The target is a probable glycine cleavage system H protein from Archaea. The site considered here combines a stretch of strands, carrying acidic, small and hydrophobic side chains, with neighbouring loops and a helix. The binder was a nanobody with three binding loops, CDR1, CDR2 and CDR3. Residues are numbered sequentially along each chain, not by an antibody scheme. All structures and binding outcomes were computed, not measured.

Target sequence: MTYEVRDNLLYTKEHEWAEIIDGEAKIGITDYAQKSLGDITYLEISVEVGDEVERGQVLGVVESVKATSDIYAPLSGKVIEINQEVIDSPEIINEDPYGKGWILRLEIKDEEEKNKLLSPKEYSDIIKED

Starting nanobody: QVQLQESGGGLVQAGSSLRLACAATGSIFSKYSMGWYRQAPGKQRGMVAIIYTGGLTRYADSVKGRFTISRDNAKNTVYLQMNSLKPEDTATYYCHARETISLAYLRESPDYWGQGTQVTVSS

In silico complex, binder last:
């Protein structure tokens, strides 16, 4: 099975992606994650706009017909936007995980945490054994 | 293996309250999403309420505002507080546990069911 990895993103080992632009991060789950989960039936976010989150904190839960999994924060920051469209229609994540399937946006608290994220090449290496 | 034992069912009049409890045996209760499902005769089993490991809750529309799910991880127990009971709530209520897995180890989440407790609501 072939998985898309985008060159303009950073990644976690937990299969979240982050798009970092001007001190803000847009966050979602990867093509690998959504294909591995299968049909996503439920998404709930456990934080609110204005909340401070720490890197590695649970942000929410994603549920498919096969599995229930937590979603973790790739970076510390303040929640500035949550994608209500994906909460209302979680199958969007299966259709477009890197575009319309984004989940939330953060104002980044600690720019140095970017150094703990995986490059596209590093992420490709961890998922290619599949 | 996780084993689940429900208690607290019974026969009550409409408008009454009941509290169901589900005791889990197993060393890793805190890693499970816990839920209550119900099945009336001749119908399929349906979700009533779920409480996830992080504390998020989910309810069927038919019970919102009347039922509350909670968990006590120290006692390995999940509860369903059922208020303003209606005859339509009559069913066998089943406790359900589903392992919450990391996306890093994507596999099917194992799940476990209790044997059920009967709730009968008379008019």
């Amino acid at each position: 099975m072939t998985y898309e990895v985008r060159d303009n993103l950073l990644y976690t080992k937990e299969h979240e992606w982050a798009e970092i632009i001007d001190g803000e991060a847009k966050i979602g789950i990867t093509d690998y994650a959504q294909k591995s989960l299968g049909d996503i039936t439920y998404l709930e976010i456990s934080v609110e706009v204005g909340d401070e989150v720490e890197r590695g904190q649970v942000l929410g839960v994603v549920e498919s017909v096969k599995a229930t999994s937590d979603i973790y924060a790739p970076l510390s920051g303040k929640v500035i936007e949550i994608n209500q469209e994906v909460i209302d229609s979680p199958e969007i994540i299966n259709e477009d995980p890197y575009g319309k399937g984004w989940i939330l946006r953060l104002e980044i608290k600690d720019e140095e945490e970017k150094n703990k994220l995986l490059s596209p090449k590093e992420y490709s290496d961890i998922i290619k054994e599949d | 293996q996780v084993q689940l034992q429900e208690s607290g069912g019974g026969l009550v009049q409409a408008g009454s309250s009941l509290r169901l409890a589900c005791a889990a045996t197993g060393s890793i209760f805190s890693k499970y999403s816990m839920g209550w499902y119900r099945q009336a005769p001749g119908k399929q089993r349906g979700m009533v309420a779920i409480i996830y490991t992080g504390g998020l809750t989910r309810y069927a529309d038919s019970v919102k505002g009347r039922f509350t799910i909670s968990r006590d991880n120290a006692k390995n127990t999940v509860y369903l507080q059922m208020n303003s009971l209606k005859p339509e709530d009559t069913a066998t209520y089943y406790c359900h546990a589903r392992e919450t897995i990391s996306l890093a180890y994507l596999r099917e989440s194992p799940d476990y069911w209790g044997q059920g407790t009967q709730v009968t609501v008379s008019s």

In the starting model, the binder's CDR2 lay against the target's strands around Tyr42 and Glu63. CDR3 followed target residues 65 to 69 and reached the helix at Leu37. Each variant was made from, and compared with, the best design so far, called the reference.

## Variant 1: Arg98Gln/Ala104Asn

As far as binding the target goes, Arg98Gln/Ala104Asn was predicted to be strongly detrimental. In CDR3, Arg98 had formed a salt bridge with the target's Glu63 and hydrogen bonds to the backbone of Val65 and Lys66, while Ala104 had rested on the target's Glu14. Glutamine lacks arginine's charge and reach, and asparagine needs more room than alanine. Either could have mattered, but the variant could not be placed reliably on the target.

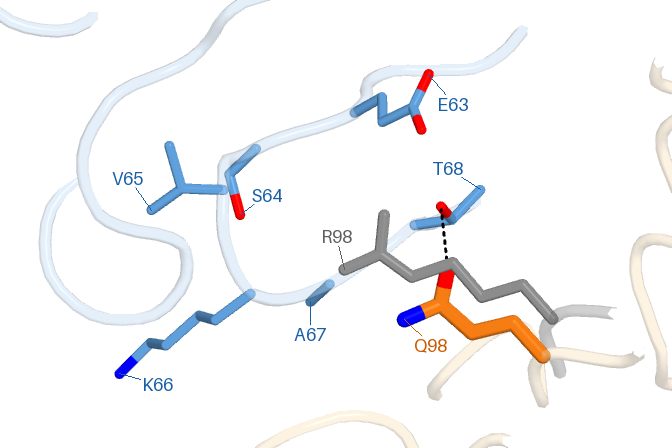
Arg98Gln beside target residues Glu63 to Thr68, with the old side chain gray, the new one orange and the target's residues blue. Each close-up shows one of several predicted models, with close polar atoms joined by dashes; the text counts only contacts that most of the models share.

## Variant 2: Gly54Ala

Gly54Ala probably left the binder holding the target about as tightly, according to the model. This CDR2 glycine had made no lasting contact, and the added methyl group only grazed the target's Val58. The starting design remained the reference.

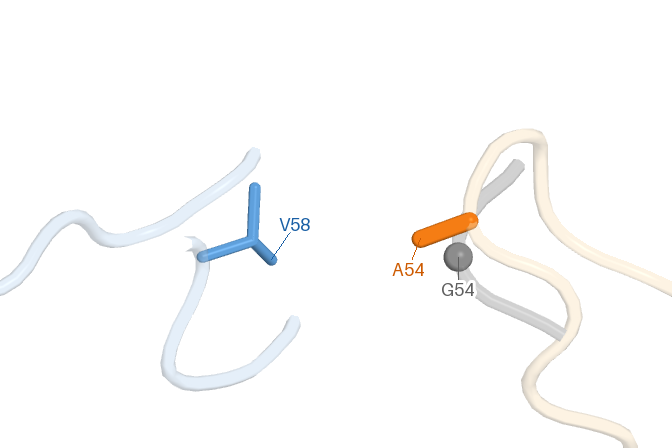
Gly54Ala beside the target's Val58.

## Variant 3: Leu56Ile/Ile101Val

Leu56Ile/Ile101Val, in CDR2 and CDR3 respectively, was predicted to favor binding. Leu56 had lain against the target's Glu44 and Ser46, and isoleucine added Gly60 and Val61, suggesting that branching nearer the backbone suited this strand surface. Val101 gave up contact with the target's Ala67 but kept the hydrogen bonds from its own backbone to Thr68 and Ser69. The backbone of the binder's Leu103 also gained a hydrogen bond to the target's His15. The pair, whose effects were not separated, became the reference.

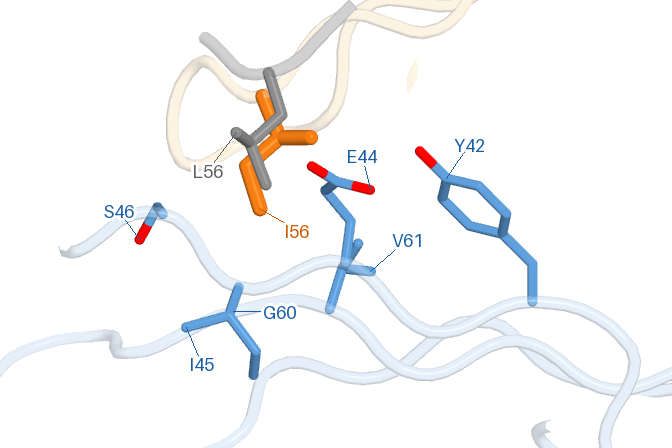
Leu56Ile among the target's Tyr42, Glu44, Ile45, Ser46, Gly60 and Val61.

## Variant 4: Ile56Trp/Leu103Ile

Ile56Trp/Leu103Ile was highly detrimental to predicted binding. Ile56 had fitted closely against the target's strands, and Leu103 in CDR3 against the target's Leu37 and Ser69. Tryptophan may have been too bulky, or isoleucine the wrong shape at 103. No dependable model of the complex emerged to distinguish these possibilities.

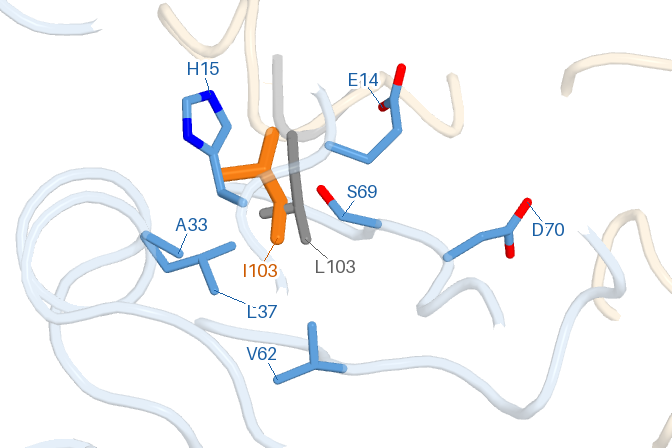
Leu103Ile near the target's Glu14, His15, Ala33, Leu37 and Ser69.

## Variant 5: Arg98Asp/Ala104Tyr

Arg98Asp/Ala104Tyr was expected to leave the binder attached far less tightly. In this reference, Arg98 paired with the target's Glu63 and hydrogen-bonded to Thr68 and the backbone of Ser64 to Lys66. Aspartate would bring a negative charge toward that acid, while tyrosine would put a large ring where alanine had met the target's Glu14. These remain inferences, since the binding orientation was uncertain.

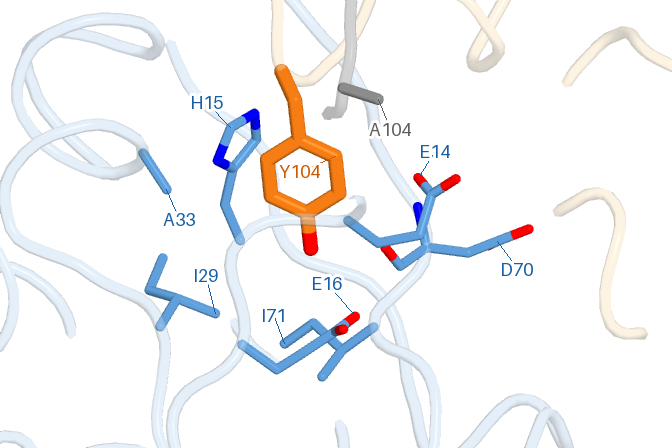
Ala104Tyr, laid onto the earlier design's pose, near the target's Glu14, His15, Glu16 and Asp70.

## Variant 6: Ile56Val/Leu103Phe

Ile56Val/Leu103Phe strongly disfavored binding in the prediction. Valine, one carbon shorter, kept only Glu44 among the target residues that Ile56 had covered. Phe103 lay against the target's Glu14 instead of Leu37 and Ser69, and the backbone hydrogen bond to His15 disappeared. Both substitutions kept the side chains hydrophobic, so size and shape seemed to matter too.

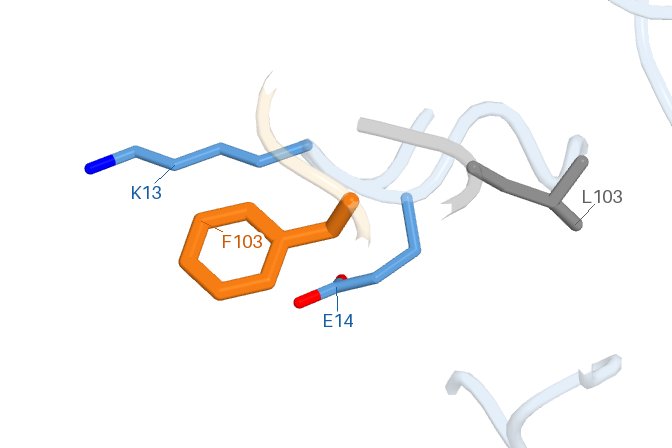
Leu103Phe near the target's Lys13 and Glu14, with the old binder laid onto the new pose.

## Variant 7: Tyr52Phe/Thr100Val

For modelled binding, Tyr52Phe/Thr100Val was severely detrimental. Each substitution removed a hydroxyl group. In CDR2, Phe52 still covered the target's Tyr42, Val61 and Thr68, but lost tyrosine's contact and hydrogen bond with Glu63. In CDR3, Val100 kept threonine's contact with the target's Ser69 and added Thr68. The binder's Arg98 also lost its bond to the target's Lys66 backbone. A weakened polar network around Glu63 was a plausible cause, although neither substitution was tested alone.

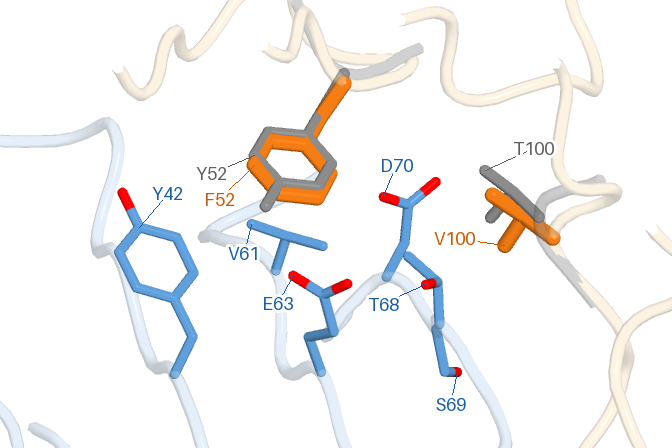
Tyr52Phe/Thr100Val with the target's Tyr42, Val61, Glu63, Thr68, Ser69 and Asp70.

## Variant 8: Tyr52Val/Arg98Ser

Tyr52Val/Arg98Ser was predicted to loosen the binder's hold greatly. Both original side chains had engaged the target's Glu63, one by a hydrogen bond and the other by a salt bridge. Their short replacements would be unlikely to reach it, and the model found no convincing way to dock the variant.

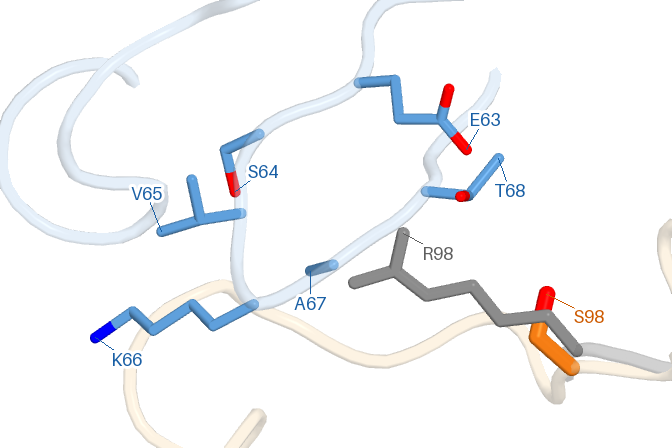
Arg98Ser, laid onto the earlier design's pose, beside target residues Glu63 to Thr68.

## Variant 9: Arg98Leu/Ser109Asp

Arg98Leu/Ser109Asp, within CDR3, had a roughly neutral influence on predicted binding. Leu98 leaned on the target's Ala67 and Thr68 without arginine's polar bonds, and Asp109 lost the hydrogen bonds that serine had made with Lys66 and Thr68.

The binder also shifted. Its Ser33 and Gly54 formed hydrogen bonds to the target's Thr68 and Asp70 respectively, and its Ile56 traded the target's Glu44 for Val58. Its Tyr52 left the target's Tyr42, and its Thr100 left Ser69. The new contacts may have offset the losses, so Arg98 appeared dispensable in this different arrangement. The reference was unchanged.

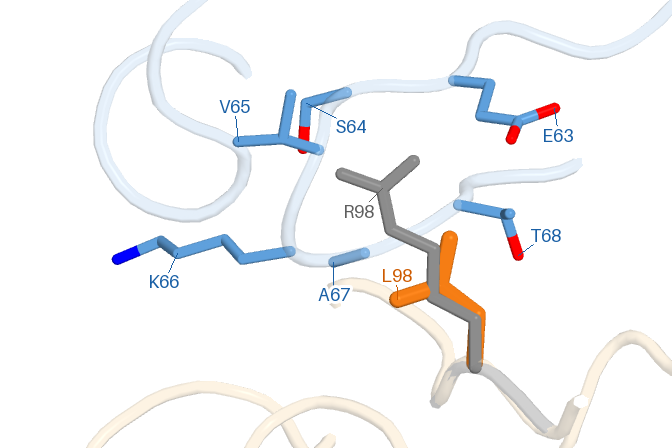
Arg98Leu beside target residues Glu63 to Thr68, with the old binder laid onto the new pose.

## Variant 10: Gly54Ala

Gly54Ala, now made alongside Ile56 and Val101, was predicted to be beneficial. As in variant 2, alanine merely brushed the target's Val58, so the contacts did not explain the different outcome. Alanine restricts the backbone more than glycine does, and may have steadied CDR2 in this background. This variant became the reference.

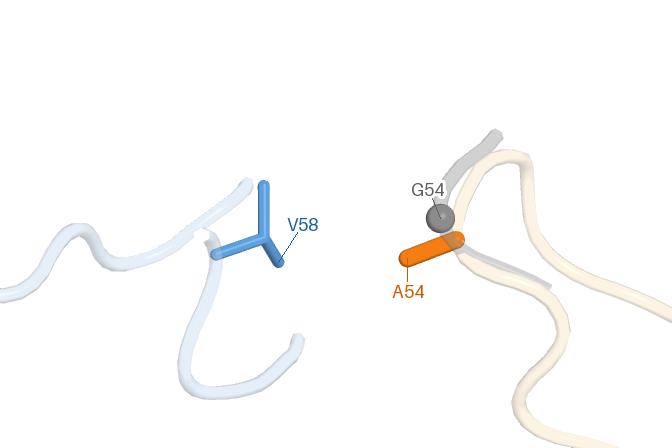
Gly54Ala next to the target's Val58.

## Variant 11: Glu99Ser

Glu99Ser probably left the binder less tightly bound in the model. Both side chains at this CDR3 position had only marginal contact with the target's Thr68. However, the binder's Tyr52 no longer pressed against the target's Glu63, and its Arg98 lost the bond to the Lys66 backbone. Glu99 may therefore have helped to position the residues that contacted the target.

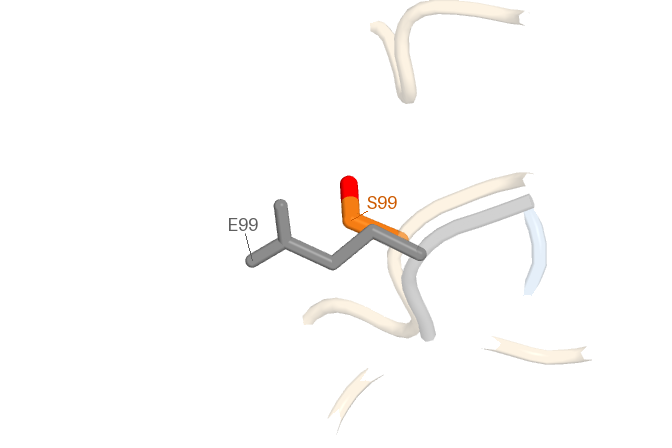
Glu99Ser, with no target residue close enough to be drawn.

## Variant 12: Arg98Glu/Arg107Lys

Arg98Glu/Arg107Lys, within CDR3, was computed to disfavor binding heavily. Glu98 kept a hydrogen bond to the target's Thr68, but placed a negative charge next to Glu63, where the salt bridge had been. Lys107, like the arginine before it, only skimmed the target's Lys66 and Ala67. The binder's Tyr52 and Ala104 also lost their packing against the target's Glu63 and Glu14 respectively. Charge reversal was the likelier cause.

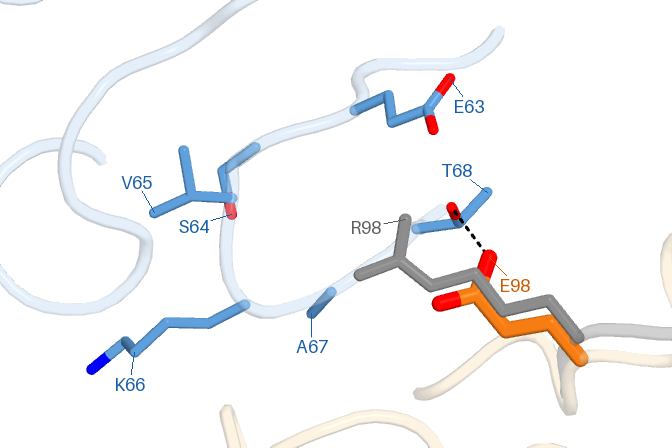
Arg98Glu beside target residues Glu63 to Thr68.

## Variant 13: Arg98Val

Arg98Val was strongly detrimental to predicted binding. The salt bridge to the target's Glu63 and all of arginine's hydrogen bonds vanished, leaving only a faint contact with Thr68. This single substitution isolated the importance of position 98. Unlike leucine in variant 9, valine came with no compensating contacts elsewhere.

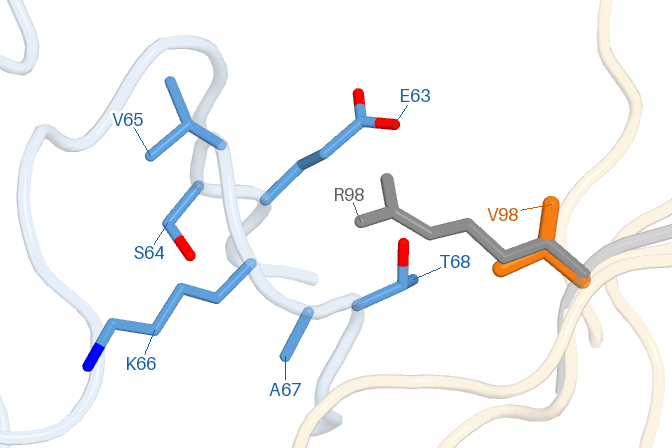
Arg98Val beside target residues Glu63 to Thr68.

## Variant 14: Ile56Leu/Leu106Ile

Ile56Leu/Leu106Ile was expected to make the binder grip less tightly. Leu56 exchanged the target's Gly60 for Ile45, while Ile106 in CDR3 added the target's Ala33 to its helix contacts with Ser36 and Leu37. The binder's Ala104 gained a backbone hydrogen bond to the target's His15, and its Glu108 lost contact with Lys66. These mixed changes offered no clear explanation, although the result agreed with variant 3 in suggesting a preference for isoleucine at 56.

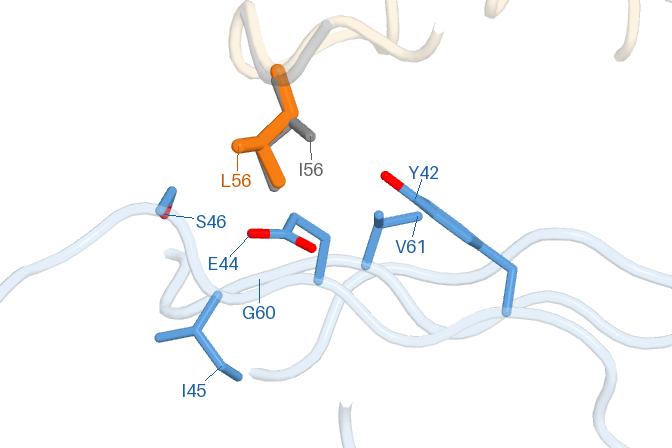
Ile56Leu among the target's Tyr42, Glu44, Ile45, Ser46, Gly60 and Val61.

## Variant 15: Leu106Val/Asp111Glu

Leu106Val/Asp111Glu, within CDR3, favored binding in the prediction. The smaller valine kept leucine's contacts with the target's Ser36 and Leu37, and neither acid at 111 touched the target consistently. The contacts thus did not account for the gain, and neither substitution could be credited alone. Both were carried into the new reference.

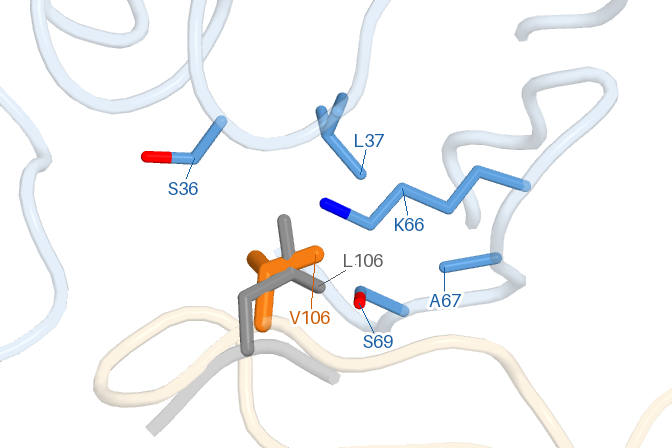
Leu106Val near the target's Ser36, Leu37, Lys66, Ala67 and Ser69.

## Variant 16: Ser33Ala

As far as predicted binding goes, Ser33Ala was about neutral. In the reference arrangement, this CDR1 serine had no persistent contact with the target, and alanine made none either. Its hydroxyl seemed unnecessary here, and the substitution was not kept.

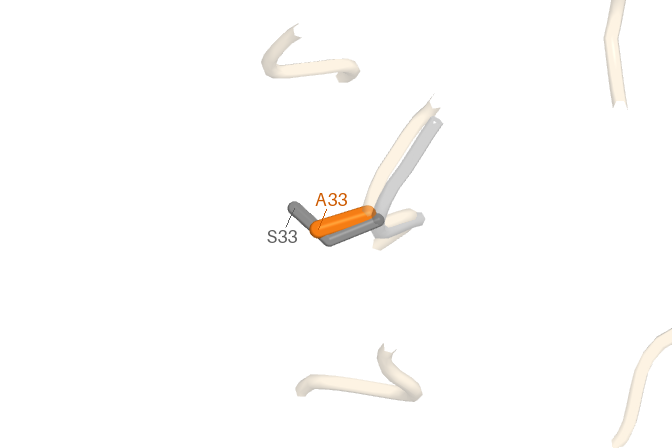
Ser33Ala, with no target residue near enough to be drawn.

## Variant 17: Ile28Gly

Ile28Gly was predicted to leave the binder about as tightly bound. Neither residue at this CDR1 position engaged the target steadily, which probably explains why removing a whole side chain mattered so little. The reference stayed as it was.

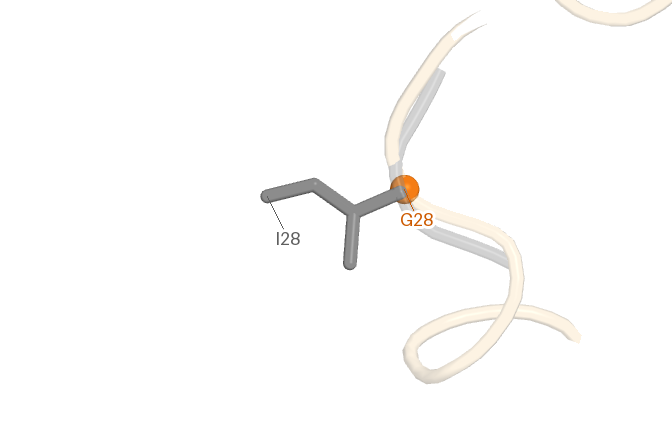
Ile28Gly, with no target residue close enough to be shown.

## The resulting design

The best design overall was variant 15, carrying Gly54Ala/Leu56Ile/Ile101Val/Leu106Val/Asp111Glu. It was predicted to bind far better than the starting nanobody, and its interface was modelled with confidence.

Final sequence: QVQLQESGGGLVQAGSSLRLACAATGSIFSKYSMGWYRQAPGKQRGMVAIIYTAGITRYADSVKGRFTISRDNAKNTVYLQMNSLKPEDTATYYCHARETVSLAYVRESPEYWGQGTQVTVSS

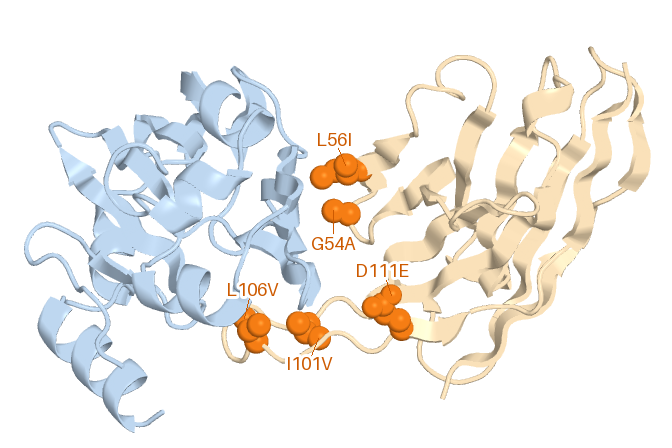
The whole final complex, with the target pale blue, the binder pale orange and the side chains that differ from the start as orange spheres.

## What the target wants from a binder

The predictions favored surrounding the target's Glu63 with complementary partners: the hydroxyl of the binder's Tyr52 and the positive charges of Arg58 and Arg98. Arg98 also reached the target's backbone from Ser64 to Lys66, apparently supported by its neighbour Glu99. Arg58 was never varied, so its role rested on the modelled contacts alone.

Around this polar centre, the predictions favored modestly sized nonpolar side chains on the binder. These were Ile56 on the target's strands, Ala54 near Val58, Leu103 and Val106 against the helix at Leu37, and Ala104 beside Glu14. The backbones of the binder's Val101 and Ser109 hydrogen-bonded along the target's Lys66 to Ser69 stretch, and its Thr53 bonded to Asp70. Several of these preferences came from paired substitutions and remain tentative.

The predictions argued against acidic or short side chains at binder position 98, with leucine tolerated only alongside Ser109Asp in a shifted arrangement. Variants that removed the hydroxyl at 52, or placed aromatic rings at 56, 103 or 104, also fared much worse, though always with a second substitution. The two CDR1 substitutions made little difference, and the predicted interface was carried by CDR2 and CDR3.